# Fitting a nanobody to a surface of strands and loops

A site built from strands and loops poses a double chemical problem. Backbone groups that give up water need new hydrogen-bond partners, while the greasy and charged side chains between them need complementary neighbors. Here that site belonged to a gamma-butyrobetaine hydroxylase-like N-terminal domain-containing protein from Ignavibacteria, and the binder was a 118-residue nanobody. All structures and outcomes below were computed, not measured.

Target sequence: MLPITIKVKEGKFLFVEWDDKTTNAIKLKNLRHFCPCASCKSDREQYSKSYIPIFNDDQVTLSDIEVIGHYAVKIIWKDGHAAGIYEFGFLKQLSDKNQK

Starting nanobody: QVQLVESGGGLVQAGGSLRLSCAASGSDLRSTDDGWYRQAPGKQRDFLAVIDKDGTATYADSVKGRFTISRDNAKNTAYLQMNSLKVEDTAVYYCAAWFSGLTIELYWGQGTQVTVSS

Here is the predicted structure of the unmutated complex.
Amino acid sequence: MLPITIKVKEGKFLFVEWDDKTTNAIKLKNLRHFCPCASCKSDREQYSKSYIPIFNDDQVTLSDIEVIGHYAVKIIWKDGHAAGIYEFGFLKQLSDKNQK
Amino acid sequence: QVQLVESGGGLVQAGGSLRLSCAASGSDLRSTDDGWYRQAPGKQRDFLAVIDKDGTATYADSVKGRFTISRDNAKNTAYLQMNSLKVEDTAVYYCAAWFSGLTIELYWGQGTQVTVSS
């Protein structure tokens, strides 16, 4: 399953249209909280699963999105964090977690 | 409006070669990743190769060593050189282009048929 369109909506969501014409929305704060890079994974492992992070605006504002090969995107945040490689299947999983 | 048009498909004997072209109009390929995919009847669309905006190519294991992706920015065209073709390579071949930025968009060509006879 490949994304056809990925874009920010309402300053709050990453909106994805897939090649089967389905659409998903991922809250930017969840996209940042579940960044798959090693540093972010390590940080999450130090906290309880009930922890809800508090982000400043730059931490949850996108600066750019880069396609990585045929399978993922790199998310570049306004605070300079750019280590997260989000595979398309992982993006789908994040949208399926049903966001507040 | 972005359009991608594939050409170069056709009938070829096993062991033969074909070169597919993907001409873009309505946008520049200089800042895109360009890819090739194929779909056999009743199968899902399979990834074959991608060349990123820096010129780095990545291949599916099934075609590595046989297929080569390239891009000619002056002609706004991507290519797939296919060597040592097998009957199992028979499919409709699609080119795709990814436009990156704060909005990512994926565009597809109409497809070109490749048929490999034994």

Numbering runs sequentially along each chain, without an antibody scheme. At the start, the binder's CDR3 loop formed backbone hydrogen bonds with target I4, I6 and I65, while framework Y37 and W108 lay against target L2, and framework F47 against target H70. Each step altered the working design, the best one so far. Every substitution was in the binder.

## Step 1: E105R

The model's best guess was that E105R left binding essentially unchanged. This CDR3 glutamate had only grazed target I4, and arginine grazed target I4 and T5, while binder W98 picked up target L2. So little contact may explain why a charge reversal was tolerated. The working design kept E105.

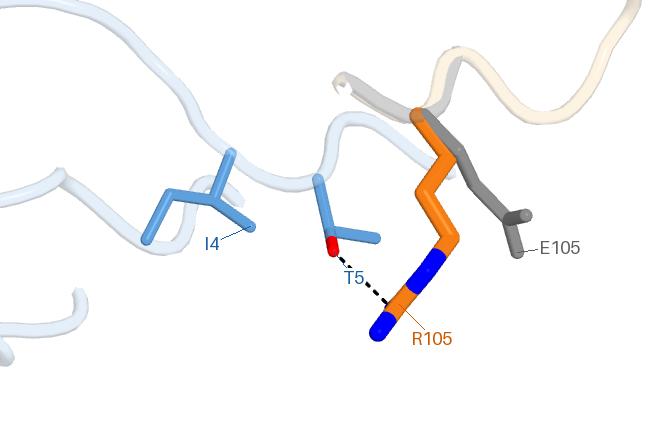
E105R beside target I4 and T5, with the old side chain gray, the new one orange and target residues blue. Dashes in these pictures mark polar contacts in a single prediction; the description keeps to bonds found in a majority of the models.

## Step 2: I104T and E105D

I104T and E105D were assessed together, and the predicted verdict was a large loss. The variant could not be placed reliably on the target. In CDR3, I104 had bonded to the backbone of target I6 and nestled among target I6, I65 and V67. Small, polar threonine probably suited that greasy patch poorly, although the shorter acid at 105 may have contributed. Neither was retained.

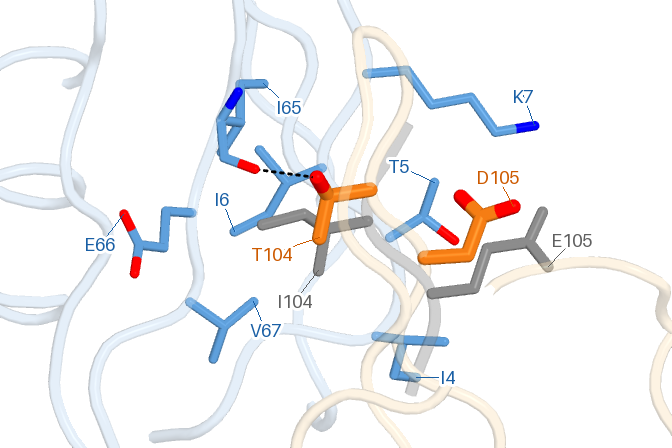
I104T and E105D with target I4 to K7 and I65 to V67.

## Step 3: L102F and L106K

L102F with L106K made predicted binding far weaker, leaving no trustworthy pose. In CDR3, L102 had rested on target L62 and S63, while L106 covered target L2 and I4 and paired with the I4 backbone. A rigid ring at 102 or a charge at 106 could each have disturbed this fit. Both leucines stayed.

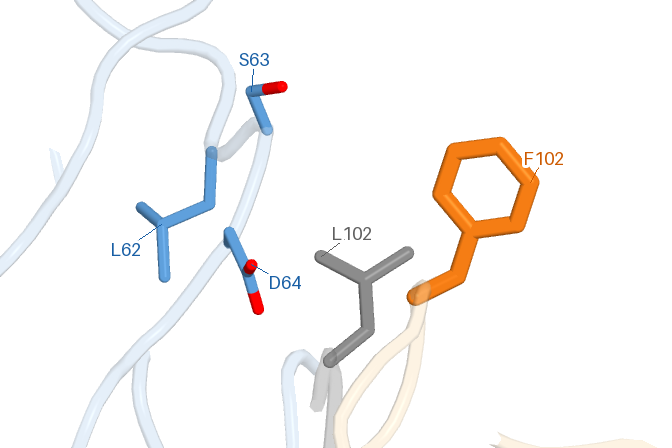
L102F near target L62, S63 and D64.

## Step 4: W98P

For predicted binding, W98P was very harmful, and again no dependable pose emerged. The CDR3 tryptophan had spanned target P3, V67 and F88. Proline lacks that reach, has no backbone NH and restricts the chain, so it may have distorted the base of the loop. It was rejected.

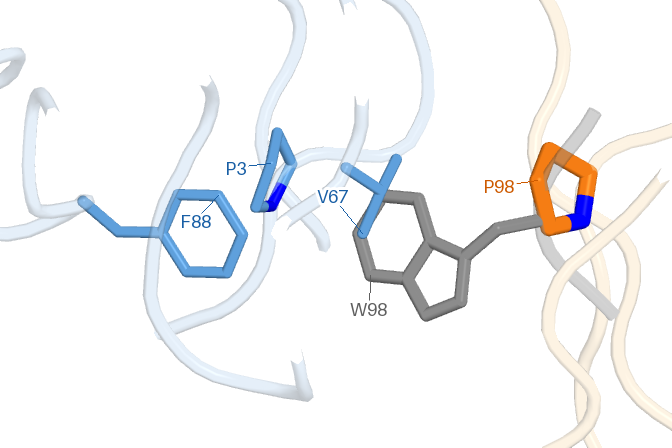
W98P laid onto the earlier design's pose, with target P3, V67 and F88.

## Step 5: L106M

According to the model, L106M likely diminished binding. Methionine preserved the backbone bond to target I4 but packed on target P3 and I4 instead of L2 and I4. Binder V50 also left target G69, and binder W98 left target P3. Leucine's branched shape apparently fitted better than a flexible chain, and it was kept.

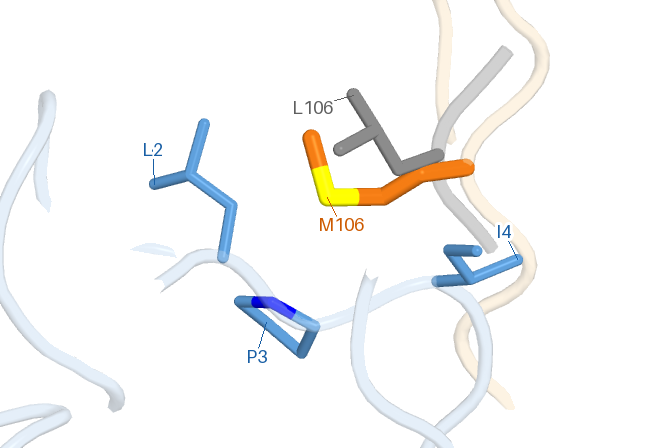
L106M beside target L2, P3 and I4.

## Step 6: D33H and I104L

The model's estimate was that D33H and I104L together strengthened binding. In CDR1, D33 had only brushed target V67 and G69, whereas histidine packed against V67 and hydrogen-bonded to its backbone. L104 retained isoleucine's backbone bond and hydrophobic partners. Binder S100 gained a bond to the target I65 backbone, while binder L102 lost target L62.

Histidine can donate a hydrogen bond that charged aspartate cannot, which offered a plausible explanation, but its effect was not separated from leucine's. Both entered the working design.

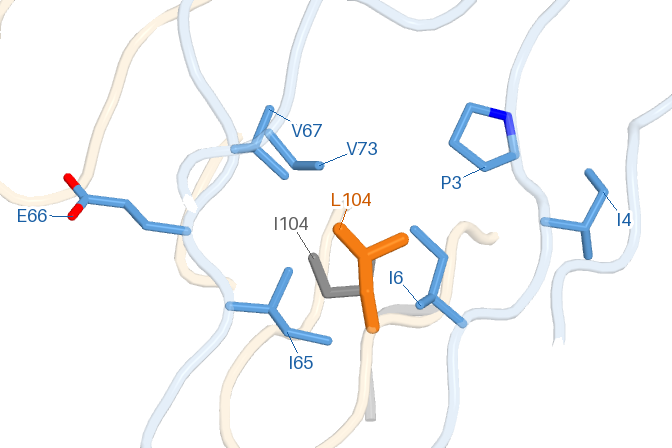
I104L among target P3, I4, I6, I65, E66, V67 and V73.

## Step 7: T103A

For T103A, the computed verdict was a large loss. Alanine still touched target K7, as this CDR3 threonine had, but the pose shifted. Binder S100 and G101 lost their bonds to the target I65 backbone, and binder L102 left target S63. Threonine's β-branched side chain favors an extended backbone and may have held the loop in register. It remained in place.

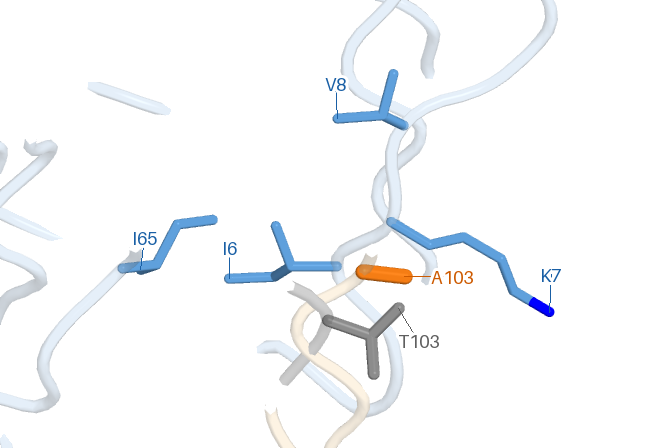
T103A with target I6, K7, V8 and I65.

## Step 8: G101T and T103W

G101T with T103W made modelled binding weaker. Tryptophan maintained the packing on target K7, but T101 lost glycine's backbone bond to target I65, and binder S100 lost its bond there too. The CDR3 turn may have needed glycine's flexibility, threonine's shape at 103, or both. The pair was discarded.

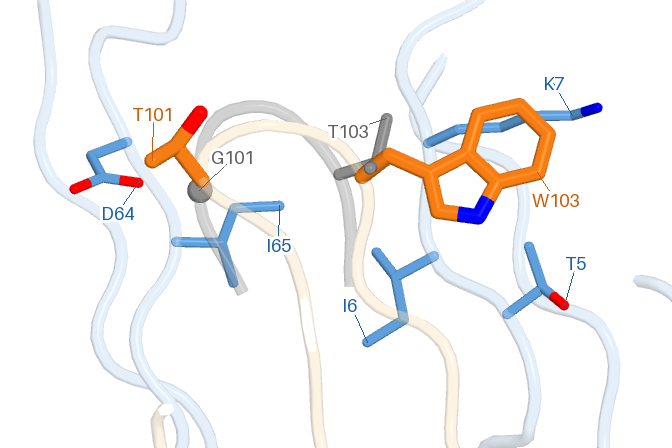
T103W and G101T with target T5, I6, K7, D64 and I65.

## Step 9: L106R

For binding to the target, L106R was predicted to be harmful. Arginine kept the backbone bond to target I4 but gave up leucine's packing on target L2 and I4. Binder H33 moved its bond from target V67 to G69, and binder D52 engaged target I68 and G69, while binder Y37 and S100 lost contacts. Backbone pairing seemingly could not replace a fitted hydrophobic side chain, so L106 stayed.

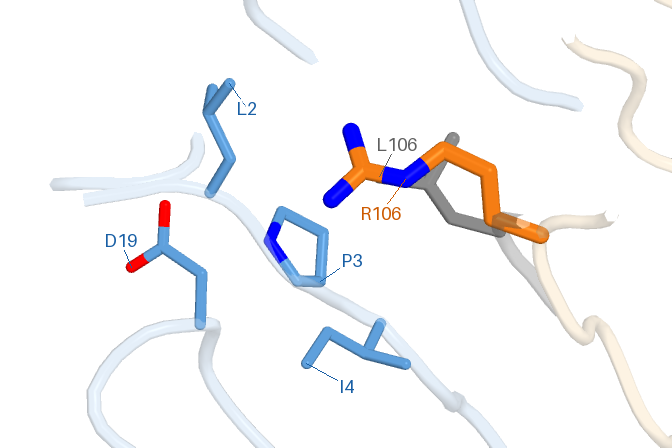
L106R near target L2, P3, I4 and D19.

## Step 10: T32Q

The calculations suggested that T32Q enhanced binding. This CDR1 threonine had made no lasting contact, whereas glutamine hydrogen-bonded to the backbone of target I65 and V67 and packed on target E66. Its longer arm, tipped with an amide that both donates and accepts, appeared well suited to an exposed strand edge.

Binder H33 switched its bond from target V67 to G69, binder Y37 traded target L2 for packing and a hydrogen bond with target H70, and binder S100 released target I65. T32Q joined the working design.

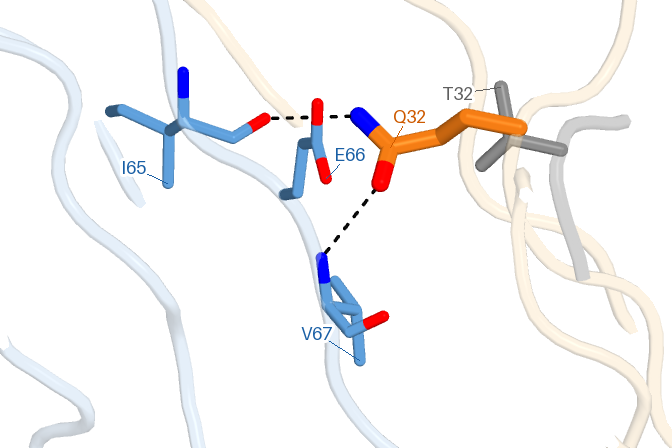
T32Q beside target I65, E66 and V67.

## Step 11: T58E

The expectation from the model was that T58E greatly weakened binding. In CDR2, threonine had skimmed target G69, and glutamate skimmed target G69 and H70. Binder Y37 lost its hold on target H70, and binder D52 lost target I68, although CDR3 gained some packing. The longer, charged side chain may have unsettled this loop, but such faint direct contacts did not explain the size of the drop. T58 was kept.

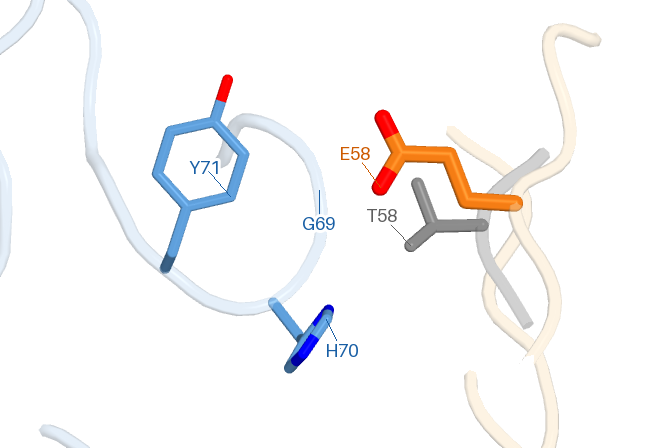
T58E near target G69, H70 and Y71.

## Step 12: L102F

L102F, now assessed alone, returned a large predicted loss. In this working design, leucine paired with the backbone of target V8 and packed on target L62, D64 and I65. Phenylalanine held no persistent contact. Hydrophobicity was evidently insufficient, and the broad ring probably could not occupy leucine's space. L102 stayed.

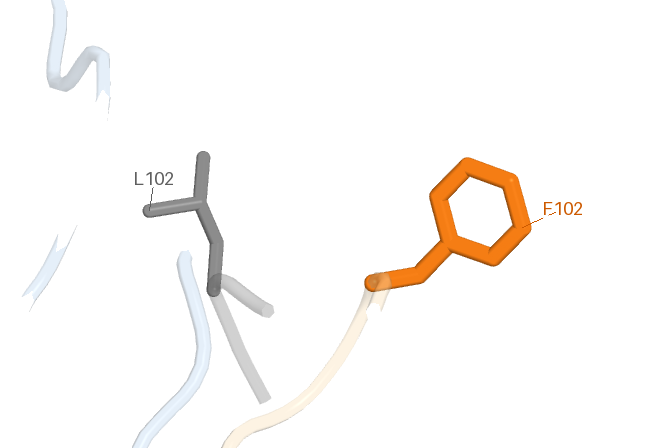
L102F, with the old binder laid onto the new pose and no target residue near enough to draw.

## Step 13: K53R and G101L

K53R with G101L made computed binding weaker. In CDR2, arginine reproduced lysine's salt bridges to target D64 and E66 and its packing on E66. L101, like the glycine it replaced, now made only glancing contact with target D64 and I65, but binder L102 lost target I65. A less adaptable turn was a possible cause, though neither substitution was isolated. Both were dropped.

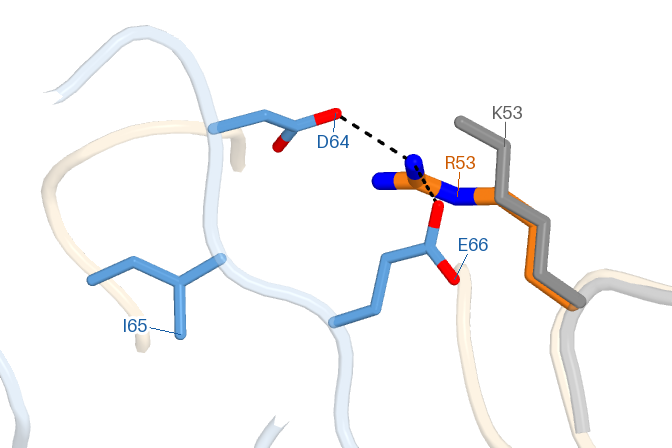
K53R facing target D64, I65 and E66.

## Step 14: W98R and S100N

For predicted binding, W98R with S100N was beneficial. Tryptophan had packed on target P3, I4 and V67. Arginine kept P3 and V67 and added a hydrogen bond to the P3 backbone, consistent with a long side chain that packs along its stem and bonds at its tip.

CDR3 position 100 had no stable contact before or after. Binder E105 gained packing and a hydrogen bond with target T5, while binder L102 lost its backbone bond to target V8. The credit belonged to the pair, and both were carried forward.

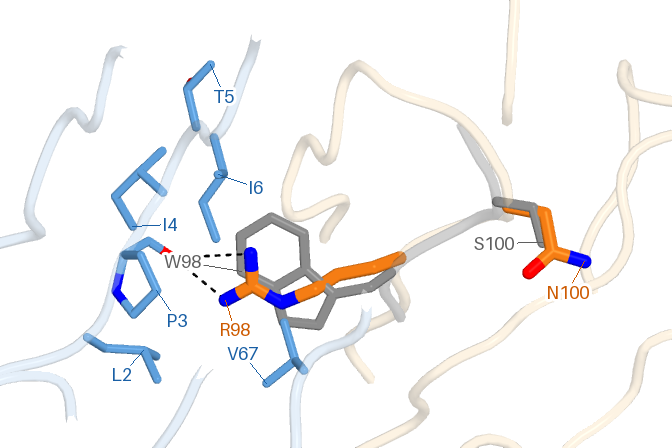
W98R and S100N with target L2 to I6 and V67.

## Step 15: T58V and L104Y

Judging from the model, T58V with L104Y likely diminished binding. V58 lost threonine's faint contact with target G69. Tyrosine kept leucine's backbone bond to target I6, bonded to the target P3 backbone and packed across target P3 to I6, V67 and V73, but left target I65 and E66.

Although binder G101 and W108 gained contacts, binder Q32, H33 and Y37 lost bonds to target I65, G69 and H70, respectively. The ring may have won its packing by displacing other parts of the binder, but valine could not be excluded. Neither was adopted.

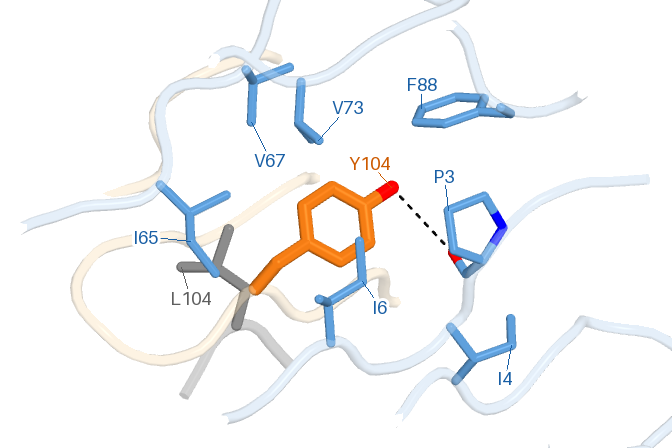
L104Y among target P3, I4, I6, I65, V67, V73 and F88.

## Step 16: V50I

The model's reckoning was that V50I greatly weakened binding. This CDR2 valine had packed on target G69 and H70. Isoleucine touched only G69, and binder Y37 lost its hydrogen bond to target H70. A single added carbon seemed enough to spoil a close fit, and V50 was retained.

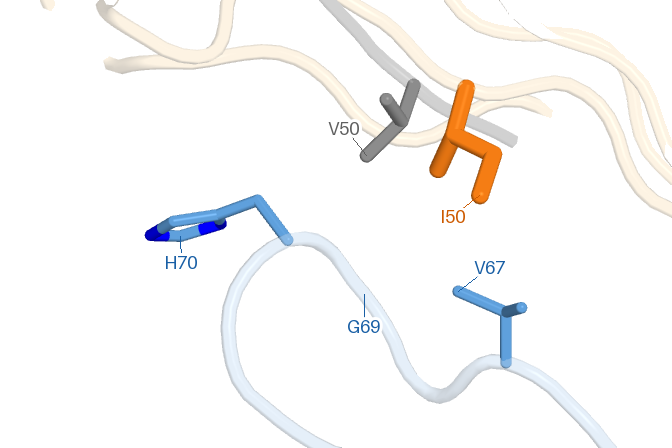
V50I beside target V67, G69 and H70.

## The final design

The best design came from step 14 and carried T32Q, D33H, W98R, S100N and I104L. It was predicted to bind far better than the start, with a confidently modelled interface.

Final nanobody: QVQLVESGGGLVQAGGSLRLSCAASGSDLRSQHDGWYRQAPGKQRDFLAVIDKDGTATYADSVKGRFTISRDNAKNTAYLQMNSLKVEDTAVYYCAARFNGLTLELYWGQGTQVTVSS

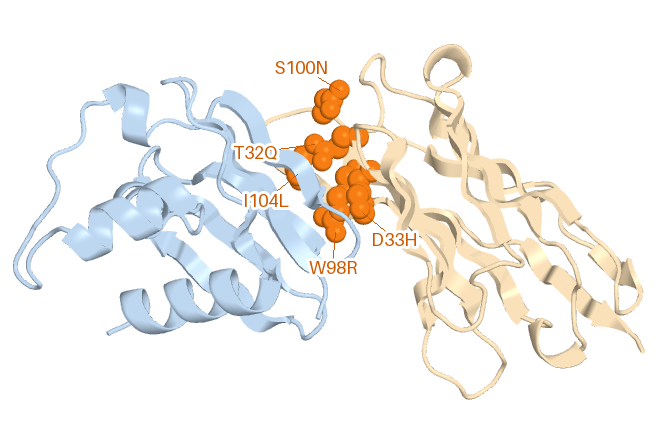
The final complex, with the target pale blue, the binder pale orange and side chains that differ from the start as orange spheres.

## What this target wants from a binder

The predictions favored a CDR3 that pairs with the backbone of target I4 and I6 and covers nearby hydrophobic residues with leucines at binder positions 102, 104 and 106. Threonine suited 103, beside target K7. Position 98 appeared to need a long side chain reaching target P3 and V67, with arginine also bonding to the backbone.

Along target I65 to G69, the predictions favored polar side chains that reach the backbone, most clearly binder Q32, accompanied by H33 and D52. Binder K53 supplied positive charge opposite target D64 and E66. At target G69 and H70, compact binder V50 fitted alongside Y37 and F47.

The predictions disfavored phenylalanine at binder position 102, alanine at 103, methionine or arginine at 106, proline at 98, isoleucine at 50 and glutamate at 58. Replacing G101, or putting threonine or tyrosine at 104, also fared poorly, though only in paired substitutions. Overall, they favored adding backbone hydrogen bonds while preserving the close fit of the aliphatic side chains.